Substitutions at the interface of a minibinder and a bacterial CBS domain

The target was a bacterial CBS domain. Its binding site lay mainly on helices, with adjoining loops, and mixed hydrophobic, polar and charged side chains.

Target sequence: MTKVRDLMTPMPKTIGFDISVEKALVMMKECACHHLPVLDGGKLVGVLSDRDLSMAWHGSGNTKDEHLVRDLMTDTPVVIDPSAEINMAIRIMLDNKINSLIVRAEENQPWGILTSTDLLRYVMNKA

Starting minibinder, 63 residues: QEATRTVPAEEFELYREFLRHLAERRGELDFDAESEENGNLVDFWYYNSAGTLVRFRLRLRPQ

The two are predicted to dock like this:
């Protein structure tokens, strides 16, 4: 059966919780990524998405330079084992109303990120 | 362009719920999506580097 590690992006780019929104936008463009794990001193503290950045632009009226990643991030990252089945990952995203999961590192497996886009590709490719 | 995916009956409701979830989360993904028939049919689209609209339809059916 297809496992989370088979679809995840291993060793994703990360961003610090005290980095400006402007820098976060640049980084997302450079990575062509829509979710970034957020770290505070190497500790996972959240996930930042394109939607988080977009909502801040419309909701606050503030300039991008006034907001930090920690102000906009989702601060309850959900973690899953790399050996979990894909259908379990789908259920977790539905139950928590989220679009990304952090994949736990194991002895011979780097950590990673799994997104709804990864899962959509899986569903589209089933025969 | 339309594709049909037939999935085991026990997975059908899960995948249908997932497709509806994608449509409800517009703007959060590298594409947009719109569901019909409670997730049995989903249109999704994005603009490629040339500015051209690329569009897919996915129809989900149980085995």
């Amino acid at each position: 059966m297809t496992k989370v590690r088979d679809l995840m992006t291993p060793m994703p780019k990360t961003i610090g919780f005290d980095i400006s929104v402007e820098k976060a936008l640049v980084m997302m463009k450079e990575c062509a990524c829509h979710h970034l794990p957020v770290l505070d001193g190497g500790k996972l503290v959240g996930v930042l998405s394109d939607r988080d950045l977009s909502m801040a632009w419309h909701g606050s009226g503030n300039t991008k330079d006034e907001h930090l990643v920690r102000d906009l991030m989702t601060d309850t990252p959900v973690v899953i084992d790399p050996s979990a089945e894909i259908n379990m990952a789908i259920r977790i995203m539905l139950d928590n109303k989220i679009n990304s999961l952090i994949v736990r590192a194991e002895e011979n497996q780097p950590w990673g990120i799994l997104t709804s886009t990864d899962l959509l590709r899986y569903v589209m490719n089933k025969a | 362009q339309e594709a049909t995916r037939t999935v085991p009956a026990e997975e059908f409701e899960l995948y249908r719920e997932f497709l509806r979830h994608l449509a409800e989360r517009r703007g959060e993904l590298d594409f947009d999506a719109e569901s019909e028939e409670n997730g049995n049919l989903v249109d999704f689209w994005y603009y490629n580097s040339a500015g051209t609209l690329v569009r897919f339809r996915l129809r989900l059916r149980p085995q």

All structures and effects on binding described here came from computation, not experiment. Each candidate was made from the best design so far and compared with it, and its substitutions were carried forward only if it did better.

Under Tyr15 to Phe and Thr52 to Glu, the predicted interface became neither stronger nor weaker. Without its hydroxyl, ring 15 lost a hydrogen bond to target Asn87, but it stayed against Ile90 and reached Val123, perhaps an even exchange. Binder position 52 made no lasting contact in either form.

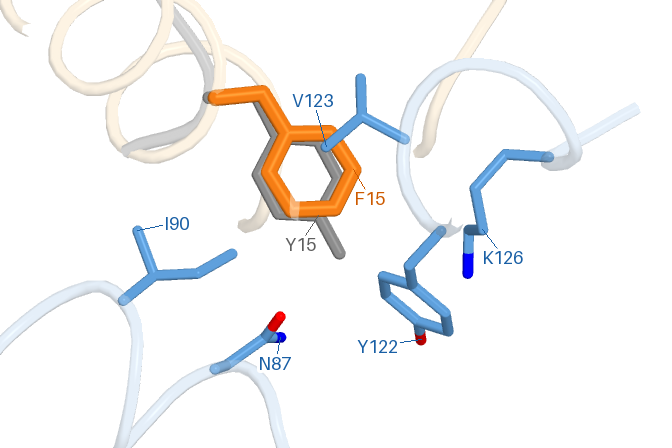
Tyr15 to Phe near target Asn87, Ile90 and Val123, with the old side chain gray, the new one orange and target residues blue. Dashes in these pictures mark polar contacts in a single prediction; only those that persist from model to model count as bonds in the text.

Computationally, the binder carrying His21 to Tyr and Glu28 to Asp bound comparably to the starting design. Tyrosine preserved histidine's contacts and added a hydrogen bond to the backbone of target Lys97. The shorter aspartate lost the salt bridge to target Arg51, so a gain and a loss may have cancelled.

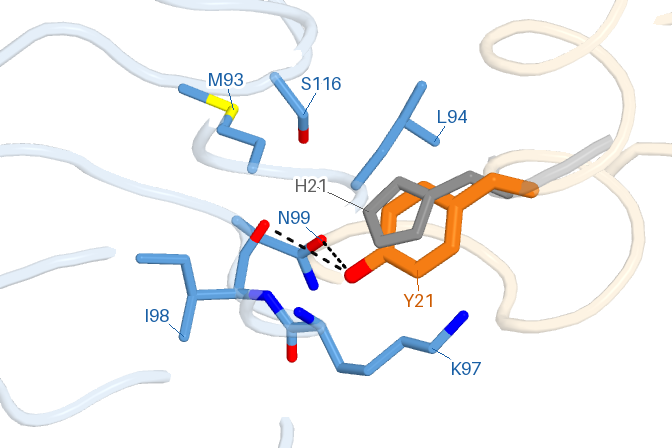
His21 to Tyr near target Leu94, Lys97, Ile98 and Asn99.

Once Leu14 to Glu and Phe18 to Trp were introduced into the binder's helix, binding was expected to decrease. Glutamate formed a salt bridge with target Arg91 but gave up leucine's packing against Asn87 and Ile90. Tryptophan kept phenylalanine's partners and added target Leu94, while binder Glu11 and Tyr15 lost their hold on target Lys126. The new contacts apparently did not repay these losses.

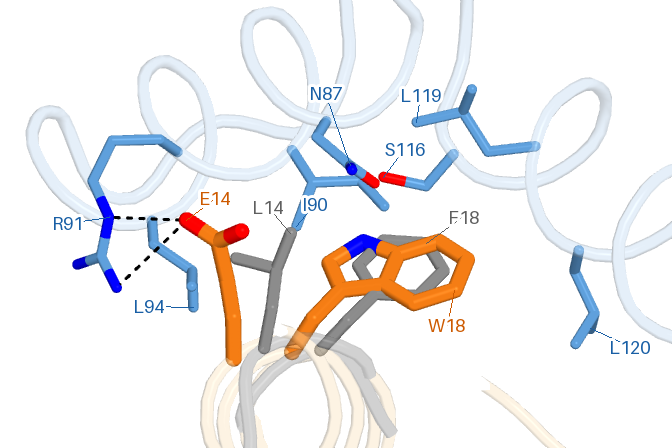
Leu14 to Glu and Phe18 to Trp near target Ile90, Arg91 and Leu94.

According to the structural model, Arg5 to Trp with Glu17 to Gln left binding essentially unaffected. Both traded polar bonds for packing: position 5 left the backbone of target Met124 to rest on Val123, and position 17 exchanged its salt bridge with target Arg91 for contact with Leu94.

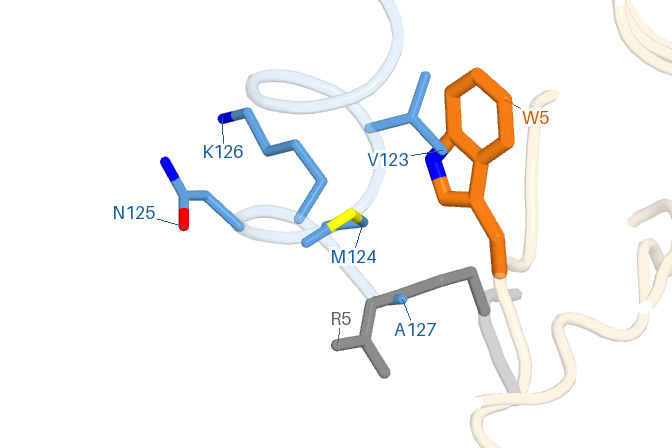
Arg5 to Trp near target Val123 and Met124.

The binder with Glu11 to Tyr and Tyr15 to Arg was predicted to be a far weaker hit, and it could not be placed reliably on the target. Both original residues had hydrogen-bonded to target Asn87. Tyr15 had also covered target Ile90, a hydrophobic surface probably ill suited to a charged group.

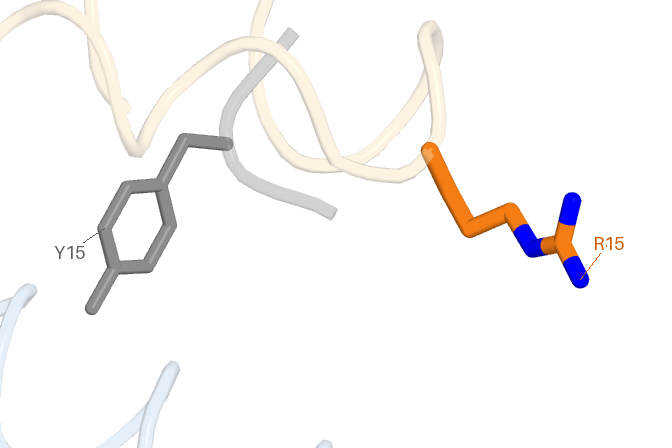
Tyr15 to Arg, with the old binder laid onto the new pose and no target residue close enough to draw.

Under Leu14 to Phe and Leu58 to Phe, the modelled interface became far weaker, and the binder's position was uncertain. Leu14 had fitted against target Asn87, Ile90 and Arg91, whereas Leu58, on a binder strand, had only grazed the site. The larger rings may have crowded the interface or the binder's own core.

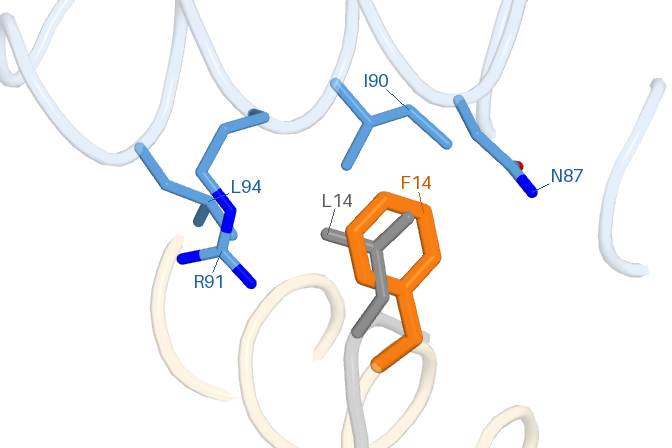
Leu14 to Phe near target Asn87, Ile90 and Arg91.

In the calculations, the candidate carrying Leu14 to His and Leu19 to Lys bound much less favorably than the starting design, with no dependable geometry. Binder Leu19 had lain at the edge of target Leu120. Replacing both leucines with polar residues plausibly eroded the hydrophobic face of the binder's helix.

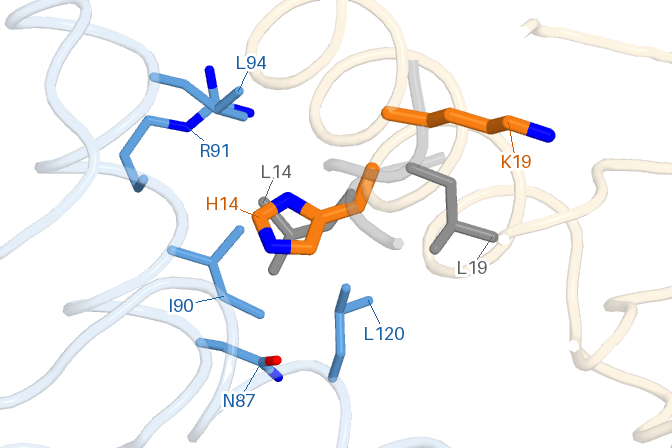
Leu14 to His and Leu19 to Lys near target Ile90, Arg91 and Leu120.

Once Arg5 to Val and Glu28 to Asp were made, binding was expected to stay level. Valine packed against the target's C-terminal end in place of arginine's hydrogen bond. Aspartate lost the salt bridge to target Arg51 but hydrogen-bonded to its backbone and to Ser49, which may have compensated.

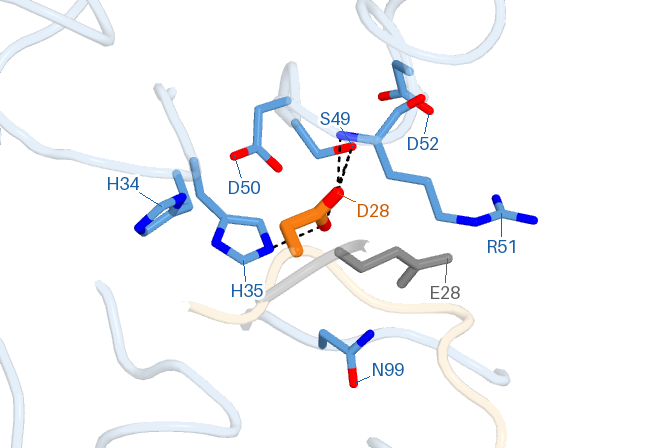
Glu28 to Asp near target His35, Ser49 and Arg51.

According to the model, Phe18 to Tyr with Glu28 to Phe greatly decreased binding. Phe18 had nestled among target Ile90, Ser116, Leu119, Leu120 and Val123. Tyrosine made hydrogen bonds to the target backbone there but kept only part of the packing, suggesting a preference for a nonpolar ring. Binder Phe28 also lost glutamate's contacts and found no stable replacement, so either substitution could have been responsible.

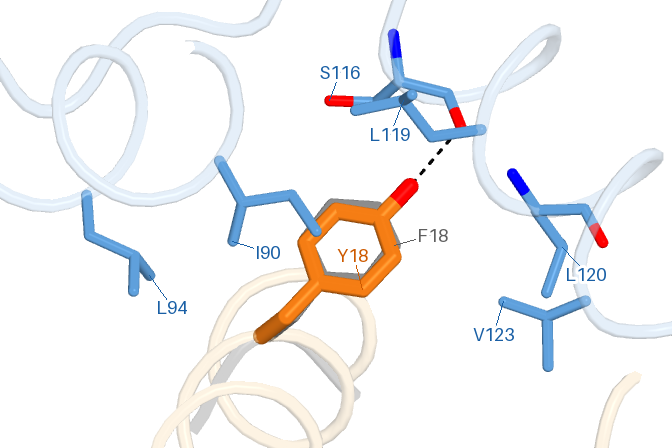
Phe18 to Tyr near target Ile90, Ser116 and Leu120.

The binder with Phe18 to Tyr and His21 to Ile was a far weaker predicted hit, with no trustworthy placement. Besides the hydroxyl brought to a hydrophobic patch, it had a side chain at position 21 incapable of histidine's hydrogen bonds to target Asn99 and the Ile98 backbone.

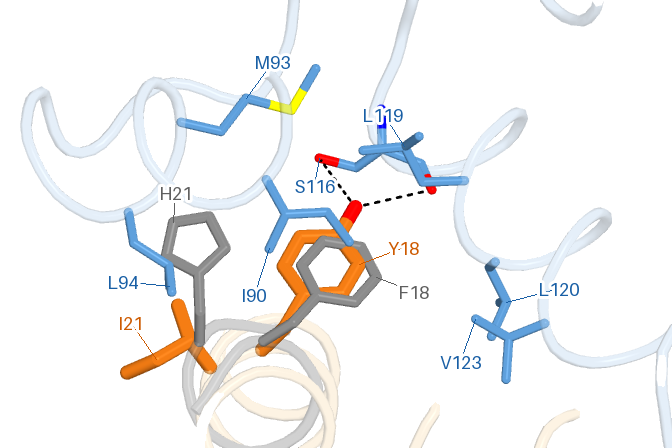
Phe18 to Tyr and His21 to Ile near target Ile90, Leu94 and Leu119.

Under Leu14 to Arg and Phe31 to Ile, the computed interface became far weaker and its arrangement doubtful. Arginine would have brought positive charge close to target Arg91, while isoleucine removed a ring that had rested on target Thr117 and Leu120. Their effects could not be separated.

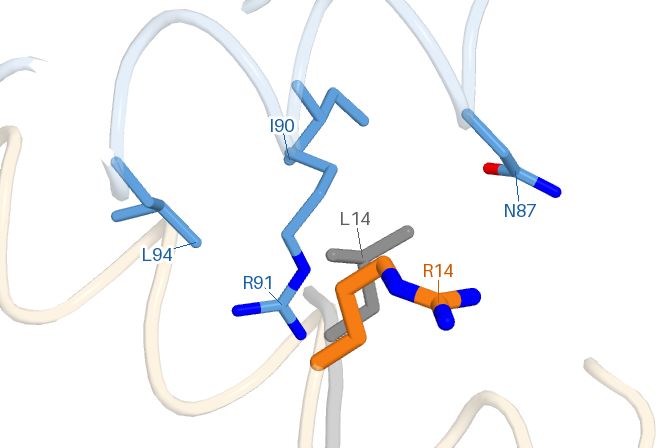
Leu14 to Arg near target Ile90 and Arg91.

Computationally, the binder carrying Phe18 to Ser and Leu22 to Phe bound far less favorably and had no well-defined orientation. Small, polar serine probably left the hydrophobic patch uncovered, and enlarging binder Leu22, which had touched target Leu120, did not rescue the design.

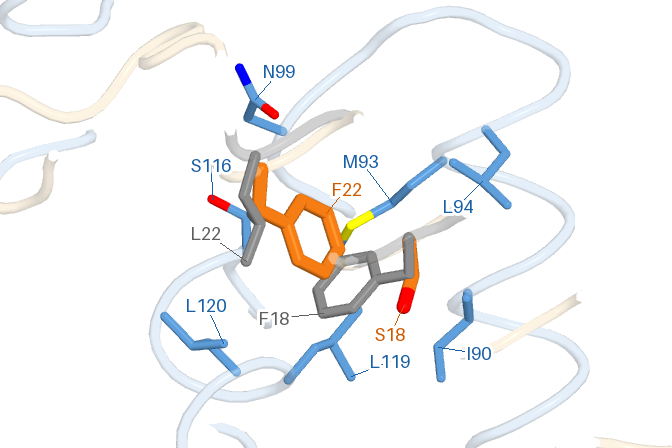
Phe18 to Ser and Leu22 to Phe near target Ile90, Leu119 and Leu120.

With Leu19 to Phe and Leu29 to Thr in place, binding was expected to remain about level. The new ring reached target Val123, but threonine gave up leucine's packing against target Asn99, and binder Arg5 and Tyr15 also lost some packing. Contact seemed merely to have been redistributed.

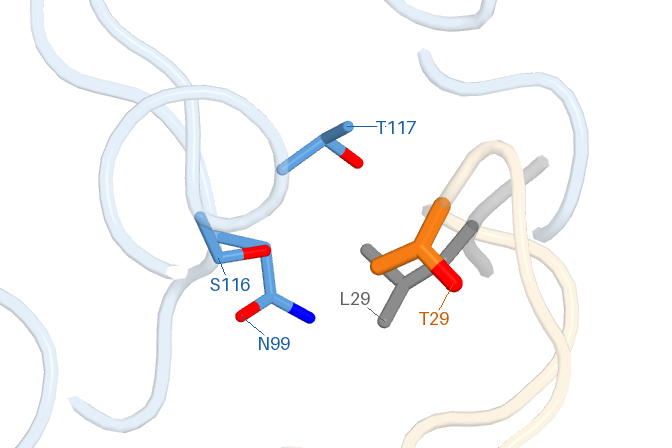
Leu29 to Thr near target Asn99, Ser116 and Thr117.

The structural model indicated that Ala3 to Ser with Glu28 to Asp left binding much the same. Neither residue at position 3 engaged the target steadily. Aspartate again lacked the salt bridge, but it kept a hydrogen bond to target Asn99 and gained contact with His35.

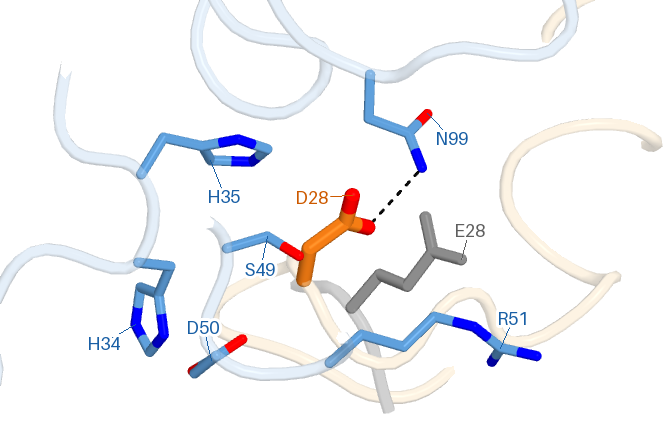
Glu28 to Asp near target His35, Arg51 and Asn99.

The candidate with Phe18 to Val and Leu58 to Trp was modelled as a far weaker hit, without a reliable bound structure. Valine, though hydrophobic, was probably too short to span the ring's patch, and tryptophan may have been too bulky for its place on the binder's strand.

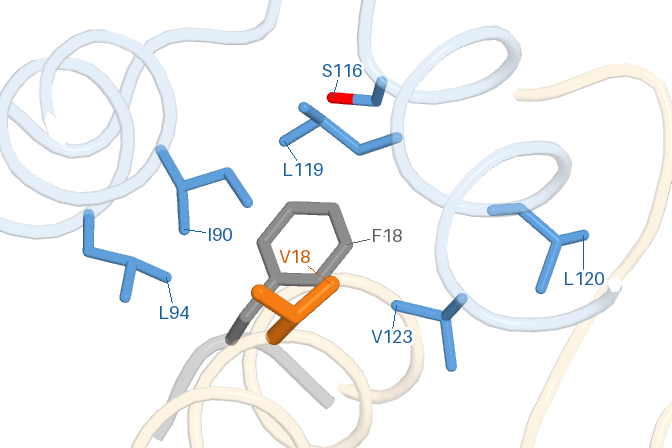
Phe18 to Val near target Ile90, Leu119 and Val123.

Under Leu14 to Ala and Phe31 to Val, the predicted interface became stronger, and both were carried forward in the new best design so far. Local contacts did not explain this, since alanine only brushed target Ile90 and Leu94 and valine had no steady partner. Elsewhere, binder Arg5 shifted its hydrogen bonding from the backbone of target Met124 to that of Tyr122 and Val123. The smaller side chains may have let the binder settle differently.

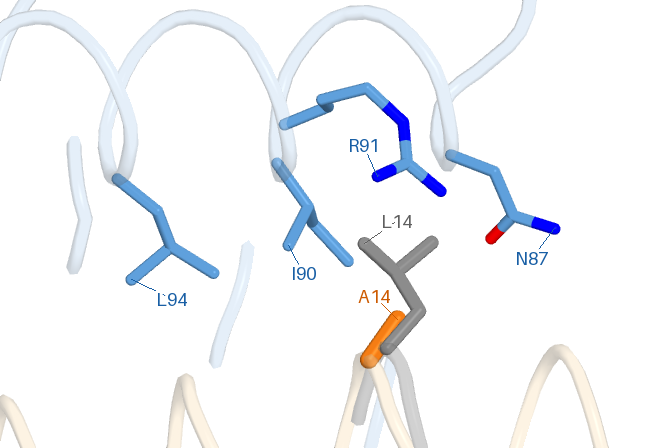
Leu14 to Ala near target Ile90, Arg91 and Leu94.

In the calculations, the binder carrying Glu17 to Lys and Glu28 to His bound far less favorably than the best design so far and could not be positioned with confidence. In that parent, Glu17 had lain against target Leu94, and Glu28 had hydrogen-bonded to target His35 and Asn99. Removing both acids and adding a lysine probably suited a surface bearing Arg51 and Arg91 poorly.

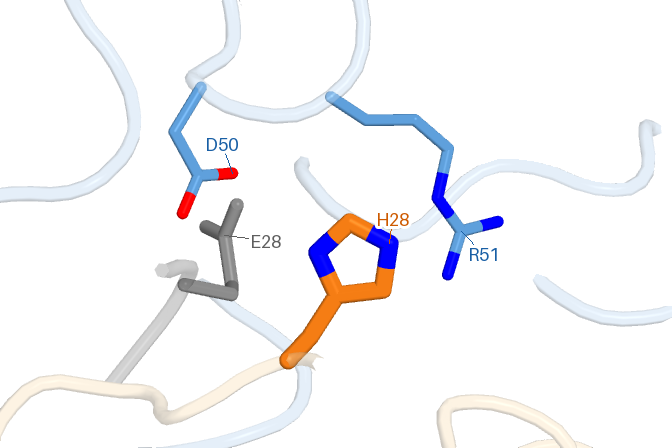
Glu28 to His near target Asp50 and Arg51, with the old binder laid onto the new pose.

Once Ala3 to Ser and His21 to Tyr were introduced, binding was expected to increase, and both were kept. Tyrosine retained histidine's contacts with target Leu94 and Asn99 while adding packing against Lys97 and a hydrogen bond to the Ile98 backbone. Serine only skimmed target Met124, making tyrosine the likelier contributor, though it was never tested alone. Each substitution had earlier brought no gain alongside Glu28 to Asp, so the surrounding sequence appeared to matter.

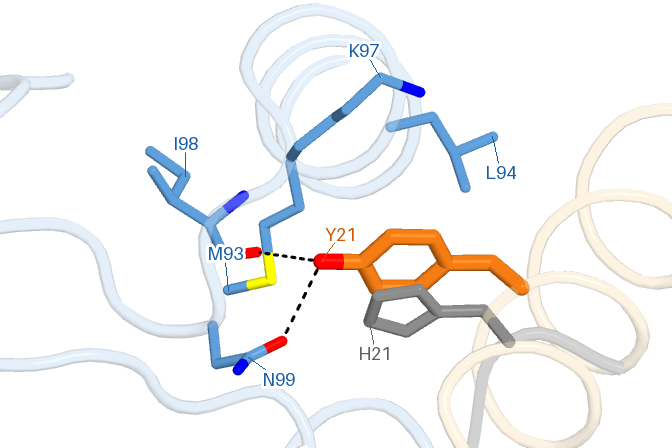
His21 to Tyr near target Leu94, Lys97, Ile98 and Asn99.

This candidate was the best overall, combining Ala3 to Ser, Leu14 to Ala, His21 to Tyr and Phe31 to Val. Its interface was modelled with confidence, and its predicted binding was far better than that of the starting design.

Final sequence: QESTRTVPAEEFEAYREFLRYLAERRGELDVDAESEENGNLVDFWYYNSAGTLVRFRLRLRPQ

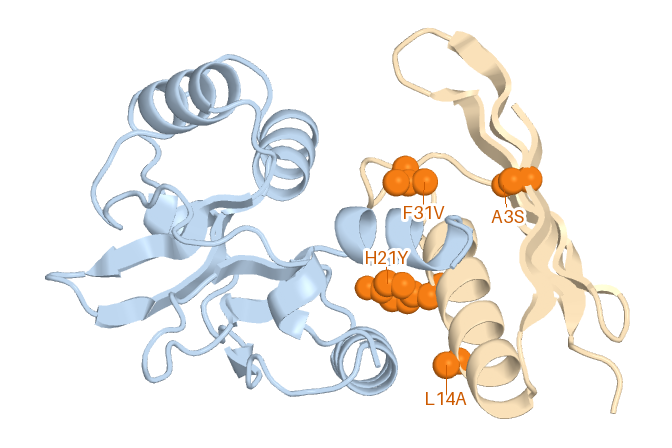
The whole final complex, with the target pale blue, the binder pale orange and the side chains that differ from the start as orange spheres.

For this target, the predictions favored a binder helix that laid aromatic side chains across a hydrophobic patch. Binder Phe18 sat at its center, against target Ile90, Leu119, Leu120 and Val123, with binder Tyr15, Leu22, Phe44, Tyr46 and Phe56 extending the cover. Position 15 accepted Phe as well as Tyr, while position 21 suited a ring able both to pack against target Leu94 and to hydrogen-bond to the neighboring loop. At the rim, binder Arg5 bonded to the target backbone and Glu17 paired with target Arg91, although both were replaceable, and position 28 tolerated either acid.

The predictions also favored small side chains at binder positions 14 and 31, taken together. They disfavored candidates with a bulkier or charged residue at 14, arginine at 15, any tested replacement of Phe18, or a ring in place of the acid at 28. Because substitutions always came in pairs, these preferences for individual positions remained inferences.